# Reading an antibody interface with Hfx-Cass5

The target is an Hfx-Cass5 domain-containing integron cassette protein from Shewanella, possibly a single domain of it.

Target sequence: MEVIERVEILENNQLIVVLASGGDPSYQYIYREAAEVNWDNNLKAFKSPPPREWSHSDWFHHIIKVAKNCSINLSLNNETTWVNIPNNVKEQMLVCKNT

The site spans two helical stretches, around Y31 and H62, and neighbouring loops, mixing aromatic and charged side chains. The binder is an antibody Fv.

Starting design: VH: QVQLPESGPRLVKPSETLSLTCSVSGESISRSLRRWTWIRQHPGKGLEWIGNIEYSGRTDYSPSLKTRLTISIDTSKNQFYLRLNSATAADTAVYYCARKGYTRSDSSSSVELTVVWGQGTTVTVSS VL: DIVMTQSPLSLPVTPGEPASISCRSSQSLLFNKRVSFLDWYLQKPGQSPQLLIYLASKRFSGVPDRFSGSGSGTYFTLKISRVEAEDVGVYYCMQKLELSPTFGQGTKVEIK

Computed backbone of the complex, before any changes:
Amino acid sequence: MEVIERVEILENNQLIVVLASGGDPSYQYIYREAAEVNWDNNLKAFKSPPPREWSHSDWFHHIIKVAKNCSINLSLNNETTWVNIPNNVKEQMLVCKNT
Amino acid sequence: QVQLPESGPRLVKPSETLSLTCSVSGESISRSLRRWTWIRQHPGKGLEWIGNIEYSGRTDYSPSLKTRLTISIDTSKNQFYLRLNSATAADTAVYYCARKGYTRSDSSSSVELTVVWGQGTTVTVSS
Amino acid sequence: DIVMTQSPLSLPVTPGEPASISCRSSQSLLFNKRVSFLDWYLQKPGQSPQLLIYLASKRFSGVPDRFSGSGSGTYFTLKISRVEAEDVGVYYCMQKLELSPTFGQGTKVEIK
């Protein structure tokens, strides 16, 4: 189980999902399962591209799904911080899309 | 329905450039979460991954081919391309284009892995 | 490069009987100590390859449940519980742990 420390939209419009544990450099291999889902080892975060046709909430749920497929279970908690995330987008991200 | 017909010369002389086109129909090549791939199959042998490209232009190349290999994308034509310089008989193969990606189902909001292959085109390198 | 070795290379089968194909990698394919980056493909006669199993054991959408994948690390198995005539073709394993995926040599499955 990997706790999400922070969810943030960067100035360049990329979404990042920062891990409380700091993750592992091997998380860079997630790219092999899904195009455009990258691990930034300096930020300790999974990172989307700037959205084109997908919303930030779409990218958030996709990152969680791809990570889960690779046996990385990402979870939110009450301590998760939200940076530059509008309230309506945060609400969309909090909708559970698990099977 | 997405289709990926391959096209290009079927006969290439040794030392010349092998050039192929993959024409994408049924979706825009600029959509997110797509990896556009070239794979080849040698006569009487198995599959060999050549390389891939993403919309951003990011490429990954087979180490054994990378010094001769260029993969490129043209979003205005909805196509991506293979160029393999200095062809030899060892490059004789059936060449496939393929797309791996996560797509959203029309009947649900779920996102699923999908894989699409072209029909393949035979290229012979011979004098 | 990670070398993938399949066995057997030729597998004659009788419809209704089980079949099994193995695949060995020169290096561990484990990611995050839990999942192996190994896929299985089938190329039916005259057709392009199609994905059967991904991440060693996950069945791709639309693939019949008579196909199953198992194994971890360096040794993997594809099983067909009851072979059907439509299952003939060449089966390939592929590693995707490295950015440069590599395939096994293929296993030709044909009716005896």

Numbering is sequential along each chain. Binder residues are marked VH or VL; unmarked residues belong to the target. All structures, and all verdicts on whether binding rises, falls or holds, come from computation rather than measurement. Each variant is compared with its parent, the best design so far.

## 1. VH 32, VH 111 and VL 97

S to V at VH position 32, V to A at VH 111 and L to F at VL 97 together score far above the starting design, and this variant becomes the parent. VH V32 keeps serine's backbone hydrogen bond to E53 and extends its packing from W59 to R52, E53 and W54, plausibly filling a partly aromatic niche. The other substitutions preserve their contacts, while VH E112 gains a salt bridge with K65. No substitution can be credited alone.

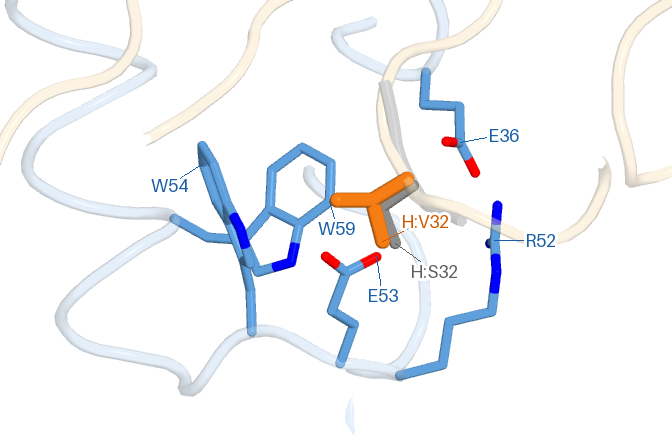
S to V at VH 32 near R52, E53, W54 and W59, with the old side chain gray, the new orange and target residues blue. In every panel, a dashed line is a polar contact in that particular model; the text goes by what most predictions agree on, which may be fewer bonds.

## 2. VH 55, VH 104 and VL 55

With Y to W at VH position 55, R to W at VH 104 and L to V at VL 55, predicted binding is much weaker. VH W55 still lies against R52, but VH W104 cannot reproduce arginine's salt bridge with D58 and only grazes W54. The shorter VL V55 loses E33 and N69.

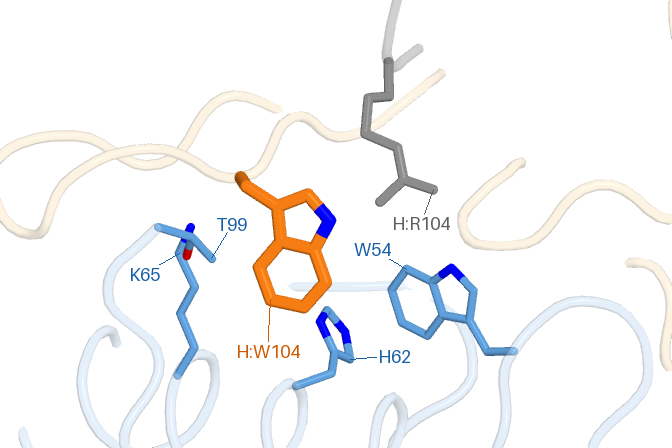
R to W at VH 104 near W54, H62 and K65, with the old binder overlaid on the new pose.

## 3. VL 55 and VL 96

A variant carrying L to F at VL position 55 and K to N at VL 96 underperforms in silico. Phenylalanine meets E33 and N69 as leucine does. Asparagine replaces lysine's salt bridge to E33 with a hydrogen bond, suggesting that this acid prefers a charged partner.

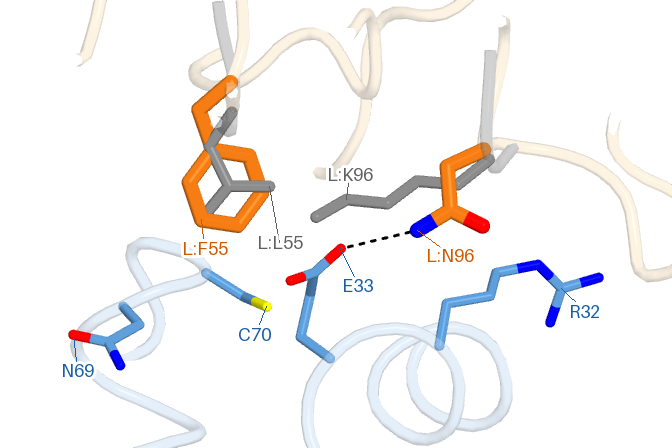
L to F at VL 55 and K to N at VL 96 near R32, E33, N69 and C70.

## 4. VH 55 and VH 113

Y to Q at VH position 55, with L to F at VH 113, scores far below the parent. Glutamine still touches R52, and phenylalanine merely brushes E33. However, VH 30 to 32 lose their backbone hydrogen bonds to R52 and E53. The tyrosine ring may help hold this loop arrangement.

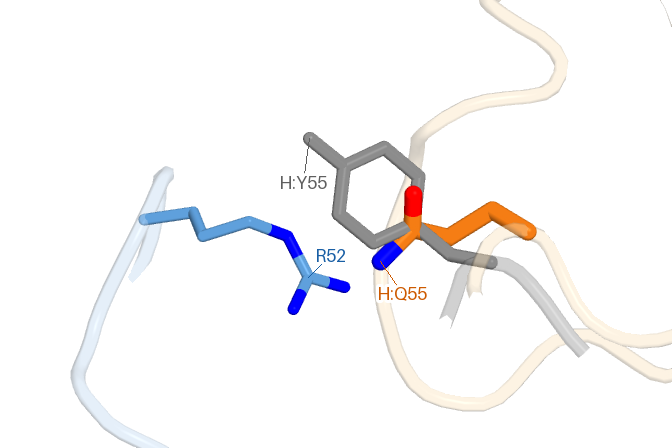
Y to Q at VH 55 beside R52.

## 5. VH 60 and VL 97

D to T at VH position 60 and F to W at VL 97 leave predicted binding about the same, so the parent stays. Threonine gives up only a marginal contact with Y31. Tryptophan retains both the packing on Y29 and the backbone hydrogen bond to R32, so a larger ring appears to fit.

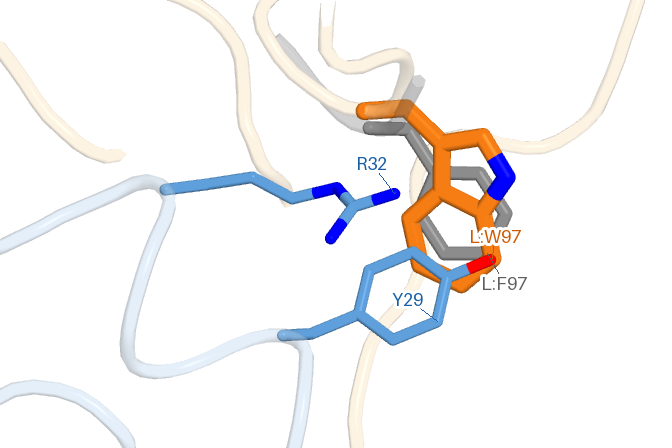
F to W at VL 97 beside Y29 and R32.

## 6. VH 35 and VH 55

Combining R to A at VH position 35 with Y to D at VH 55 gives far weaker predicted binding. In the parent, VH R35 hydrogen-bonds to the backbone of Y31 and R32, which alanine's side chain cannot do, and VH Y55 rests on R52. The variant has no reliably predicted pose, so its contacts cannot be read.

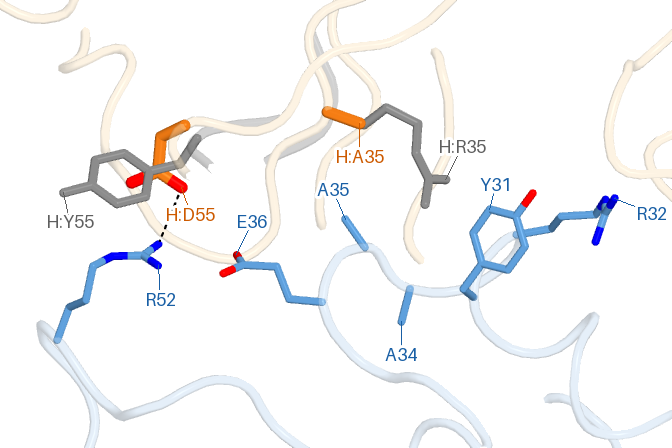
R to A at VH 35 and Y to D at VH 55, with Y31, R32, A35 and R52.

## 7. VH 54, VH 102 and VL 97

The variant with E to Y at VH position 54, Y to F at VH 102 and F to L at VL 97 underperforms heavily in silico. VH 54 loses its hydrogen bond to Y31, and nearby VH R35 stops packing on Y31 and A35. VH F102 adds contact with V66 but lacks the hydroxyl to bond with E33. VL L97 keeps the same partners, so the VH changes are likelier causes.

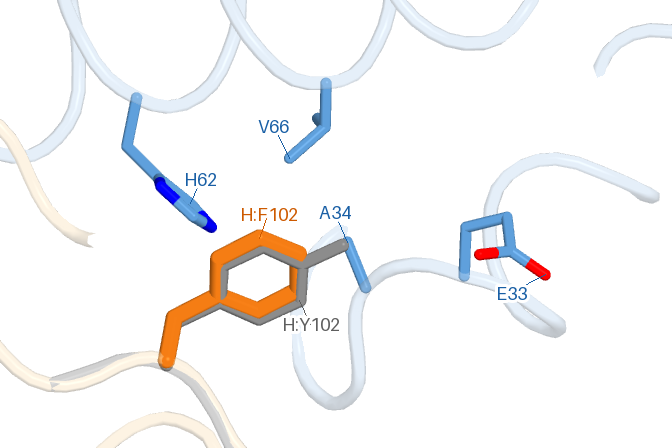
Y to F at VH 102 among E33, A34, H62 and V66.

## 8. VH 33, VH 54 and VH 111

Predicted binding is weaker with L to G at VH position 33, E to Y at VH 54 and A to V at VH 111. Glycine keeps the backbone hydrogen bond to E36 but gives up packing on W54, W59 and H62. VH Y54 again forfeits the bond to Y31 and accompanies reduced VH R35 packing. VH V111 reaches H62, but both its backbone bond and the VH E112 salt bridge to K65 disappear.

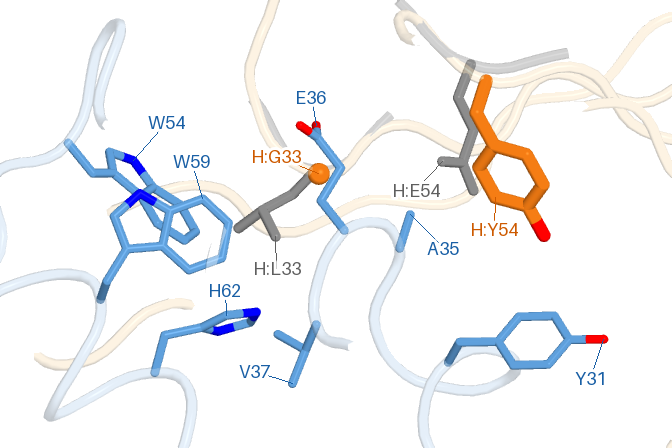
L to G at VH 33 and E to Y at VH 54 near Y31, E36, W54, W59 and H62.

## 9. VH 102 and VL 97

Y to R at VH position 102, alongside F to N at VL 97, scores below the parent. Although arginine could in principle pair with E33, it makes no lasting contact, abandoning tyrosine's place against A34 and H62. VL N97 adds a hydrogen bond to R32 but leaves Y29. Both sites seem to prefer side chains that pack.

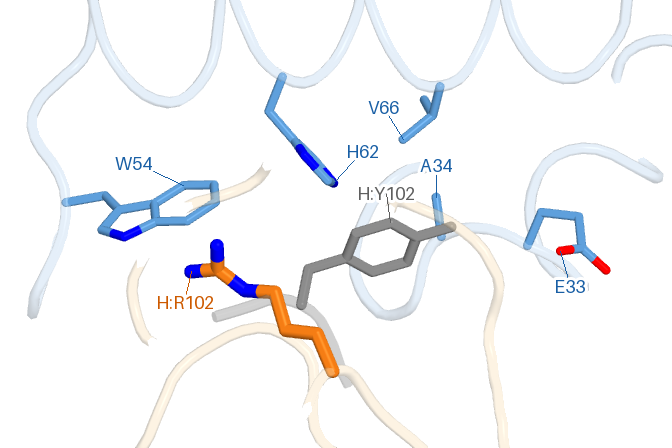
Y to R at VH 102 near E33, A34, H62 and V66.

## 10. VH 33 and VL 54

L to G at VH position 33, paired with Y to G at VL framework position 54, outperforms the parent in silico and replaces it. VH G33 again keeps only its backbone bond to E36, and VL 54 loses a faint contact with E33. Meanwhile VH Y102 gains packing on E33 and a hydrogen bond to N69, and VL F31 reaches I30, although VH K100 loses its salt bridge with E33. Removing bulk may let neighbours settle closer. Evidently the glycine shared with variant 8 need not be harmful.

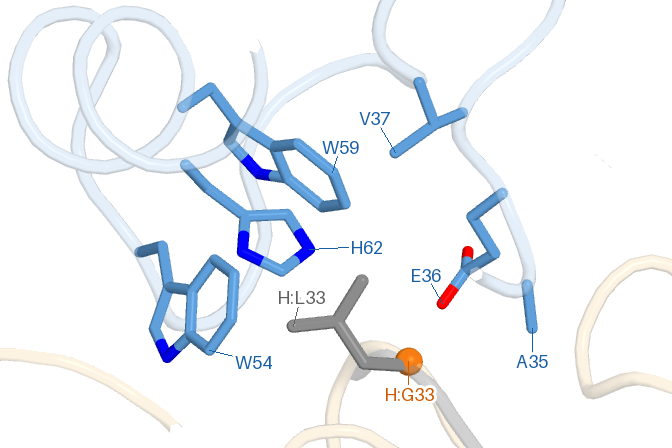
L to G at VH 33 near E36, W54, W59 and H62.

## 11. VH 58, VH 102 and VL 37

R to S at VH position 58, Y to F at VH 102 and F to W at VL 37 score well below the new parent, a large drop. Serine loses arginine's hydrogen bonds to Y31 and N38. VH F102 preserves the packing but cannot bond to E33 or N69, while VL W37 trades C70 for E33. The missing polar contacts are a plausible cause.

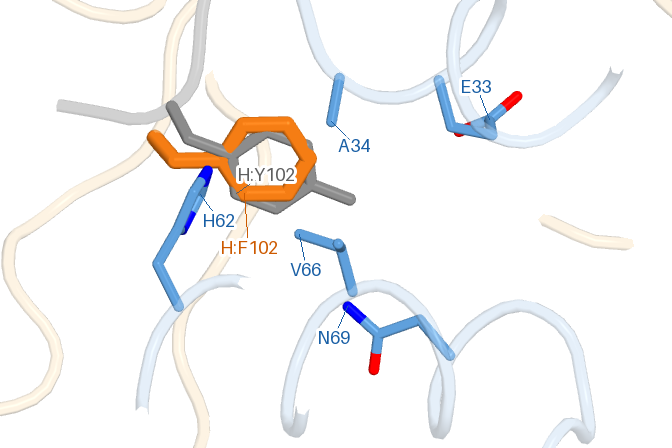
Y to F at VH 102 among E33, A34, H62, V66 and N69.

## 12. VH 104 and VH 109

With R to G at VH position 104 and S to I at VH 109, the variant underperforms in silico. Isoleucine packs on W54, D58 and H62 and forms a backbone bond to K65, where serine only skims K97. That apparently fails to offset losing the D58 salt bridge and several neighbouring CDR-H3 contacts.

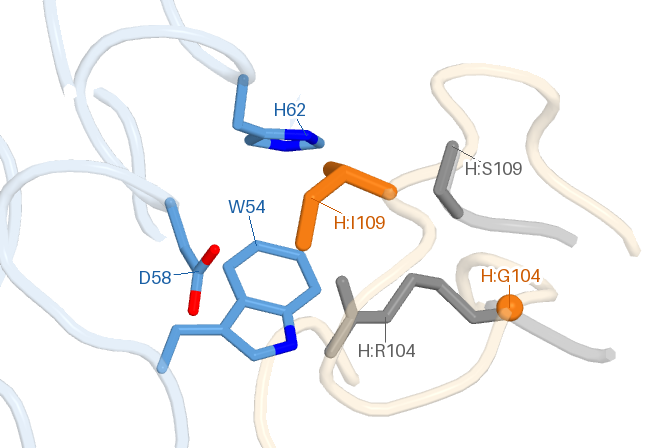
R to G at VH 104 and S to I at VH 109 near W54, D58 and H62, with the old binder overlaid on the new pose.

## 13. VH 104 and VL 31

Predicted binding is far weaker for R to E at VH position 104 plus F to Y at VL 31. Glutamate, probably repelled by D58, holds no contact. Phenylalanine sits among S26, Y27, Y29, I30, C70 and I72, whereas tyrosine engages only S26. Its hydroxyl may be hard to bury in this largely nonpolar pocket.

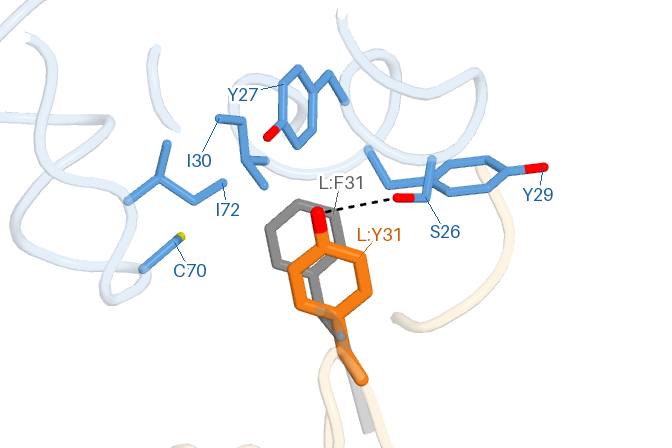
F to Y at VL 31 with S26, Y27, Y29, I30, C70 and I72.

## 14. VL 34 and VL 55

R to T at VL position 34 and L to W at VL 55 score below the parent. Threonine swaps packing on S71 for a hydrogen bond, and tryptophan meets E33 and N69 more fully. These local contacts do not explain the result, but VH R35 loses its hold on Y31, perhaps through a shifted pose.

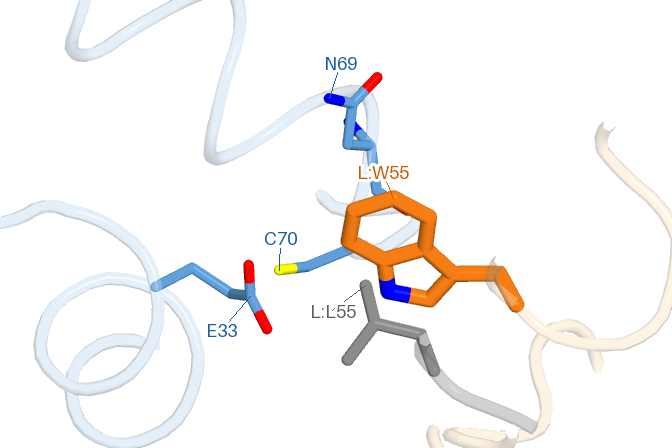
L to W at VL 55 near E33, N69 and C70.

## 15. VH 32, VH 34 and VH 35

V to L at VH position 32, R to L at VH 34 and R to W at VH 35 underperform by a wide margin in silico. VH L32 retains only W54 and loses the backbone bond to E53, suggesting a poorer fit than valine. VH 34 remains peripheral. VH W35 still bonds to the Y31 backbone but no longer to that of R32.

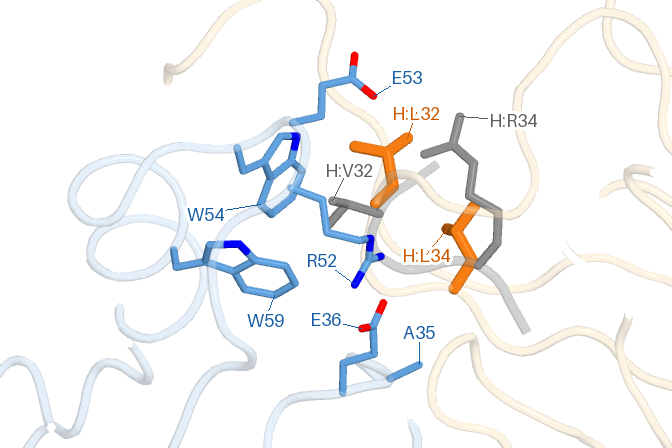
V to L at VH 32 and R to L at VH 34 near A35, E36, R52, E53, W54 and W59.

## What the target asks of a binder

The best design is variant 10, which scores far above the start and has a confidently predicted interface. It carries VH V32, G33 and A111, with VL G54 and F97.

Final design: VH: QVQLPESGPRLVKPSETLSLTCSVSGESISRVGRRWTWIRQHPGKGLEWIGNIEYSGRTDYSPSLKTRLTISIDTSKNQFYLRLNSATAADTAVYYCARKGYTRSDSSSSAELTVVWGQGTTVTVSS VL: DIVMTQSPLSLPVTPGEPASISCRSSQSLLFNKRVSFLDWYLQKPGQSPQLLIGLASKRFSGVPDRFSGSGSGTYFTLKISRVEAEDVGVYYCMQKFELSPTFGQGTKVEIK

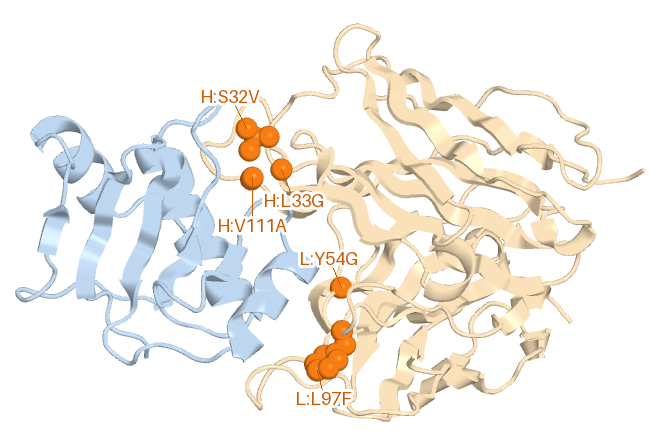
The final complex, with the target pale blue, the binder pale orange and side chains that differ from the start as orange spheres.

Because substitutions come in groups, individual preferences remain inferences. The predictions favor a polar network around Y31, built from VH R35, E54 and R58, and complementary charges: VH R104 for D58, VL K96 for E33 and VH E112 for K65. VH Y102 supplies both a ring for packing and a hydroxyl for E33 and N69.

They also favor close-fitting packing: compact VH V32 by W54 and W59, VH Y55 against R52, VL F31 in the pocket by Y27 and I72, and phenylalanine or tryptophan at VL 97 against Y29. Small residues suit VH 33, VH 111 and VL 54 in this combination.

The changes to avoid, on these predictions, are removing those arginines, placing an acid opposite D58, stripping the VH 102 hydroxyl, adding one at VL 31, and enlarging VH 54 or VL 55.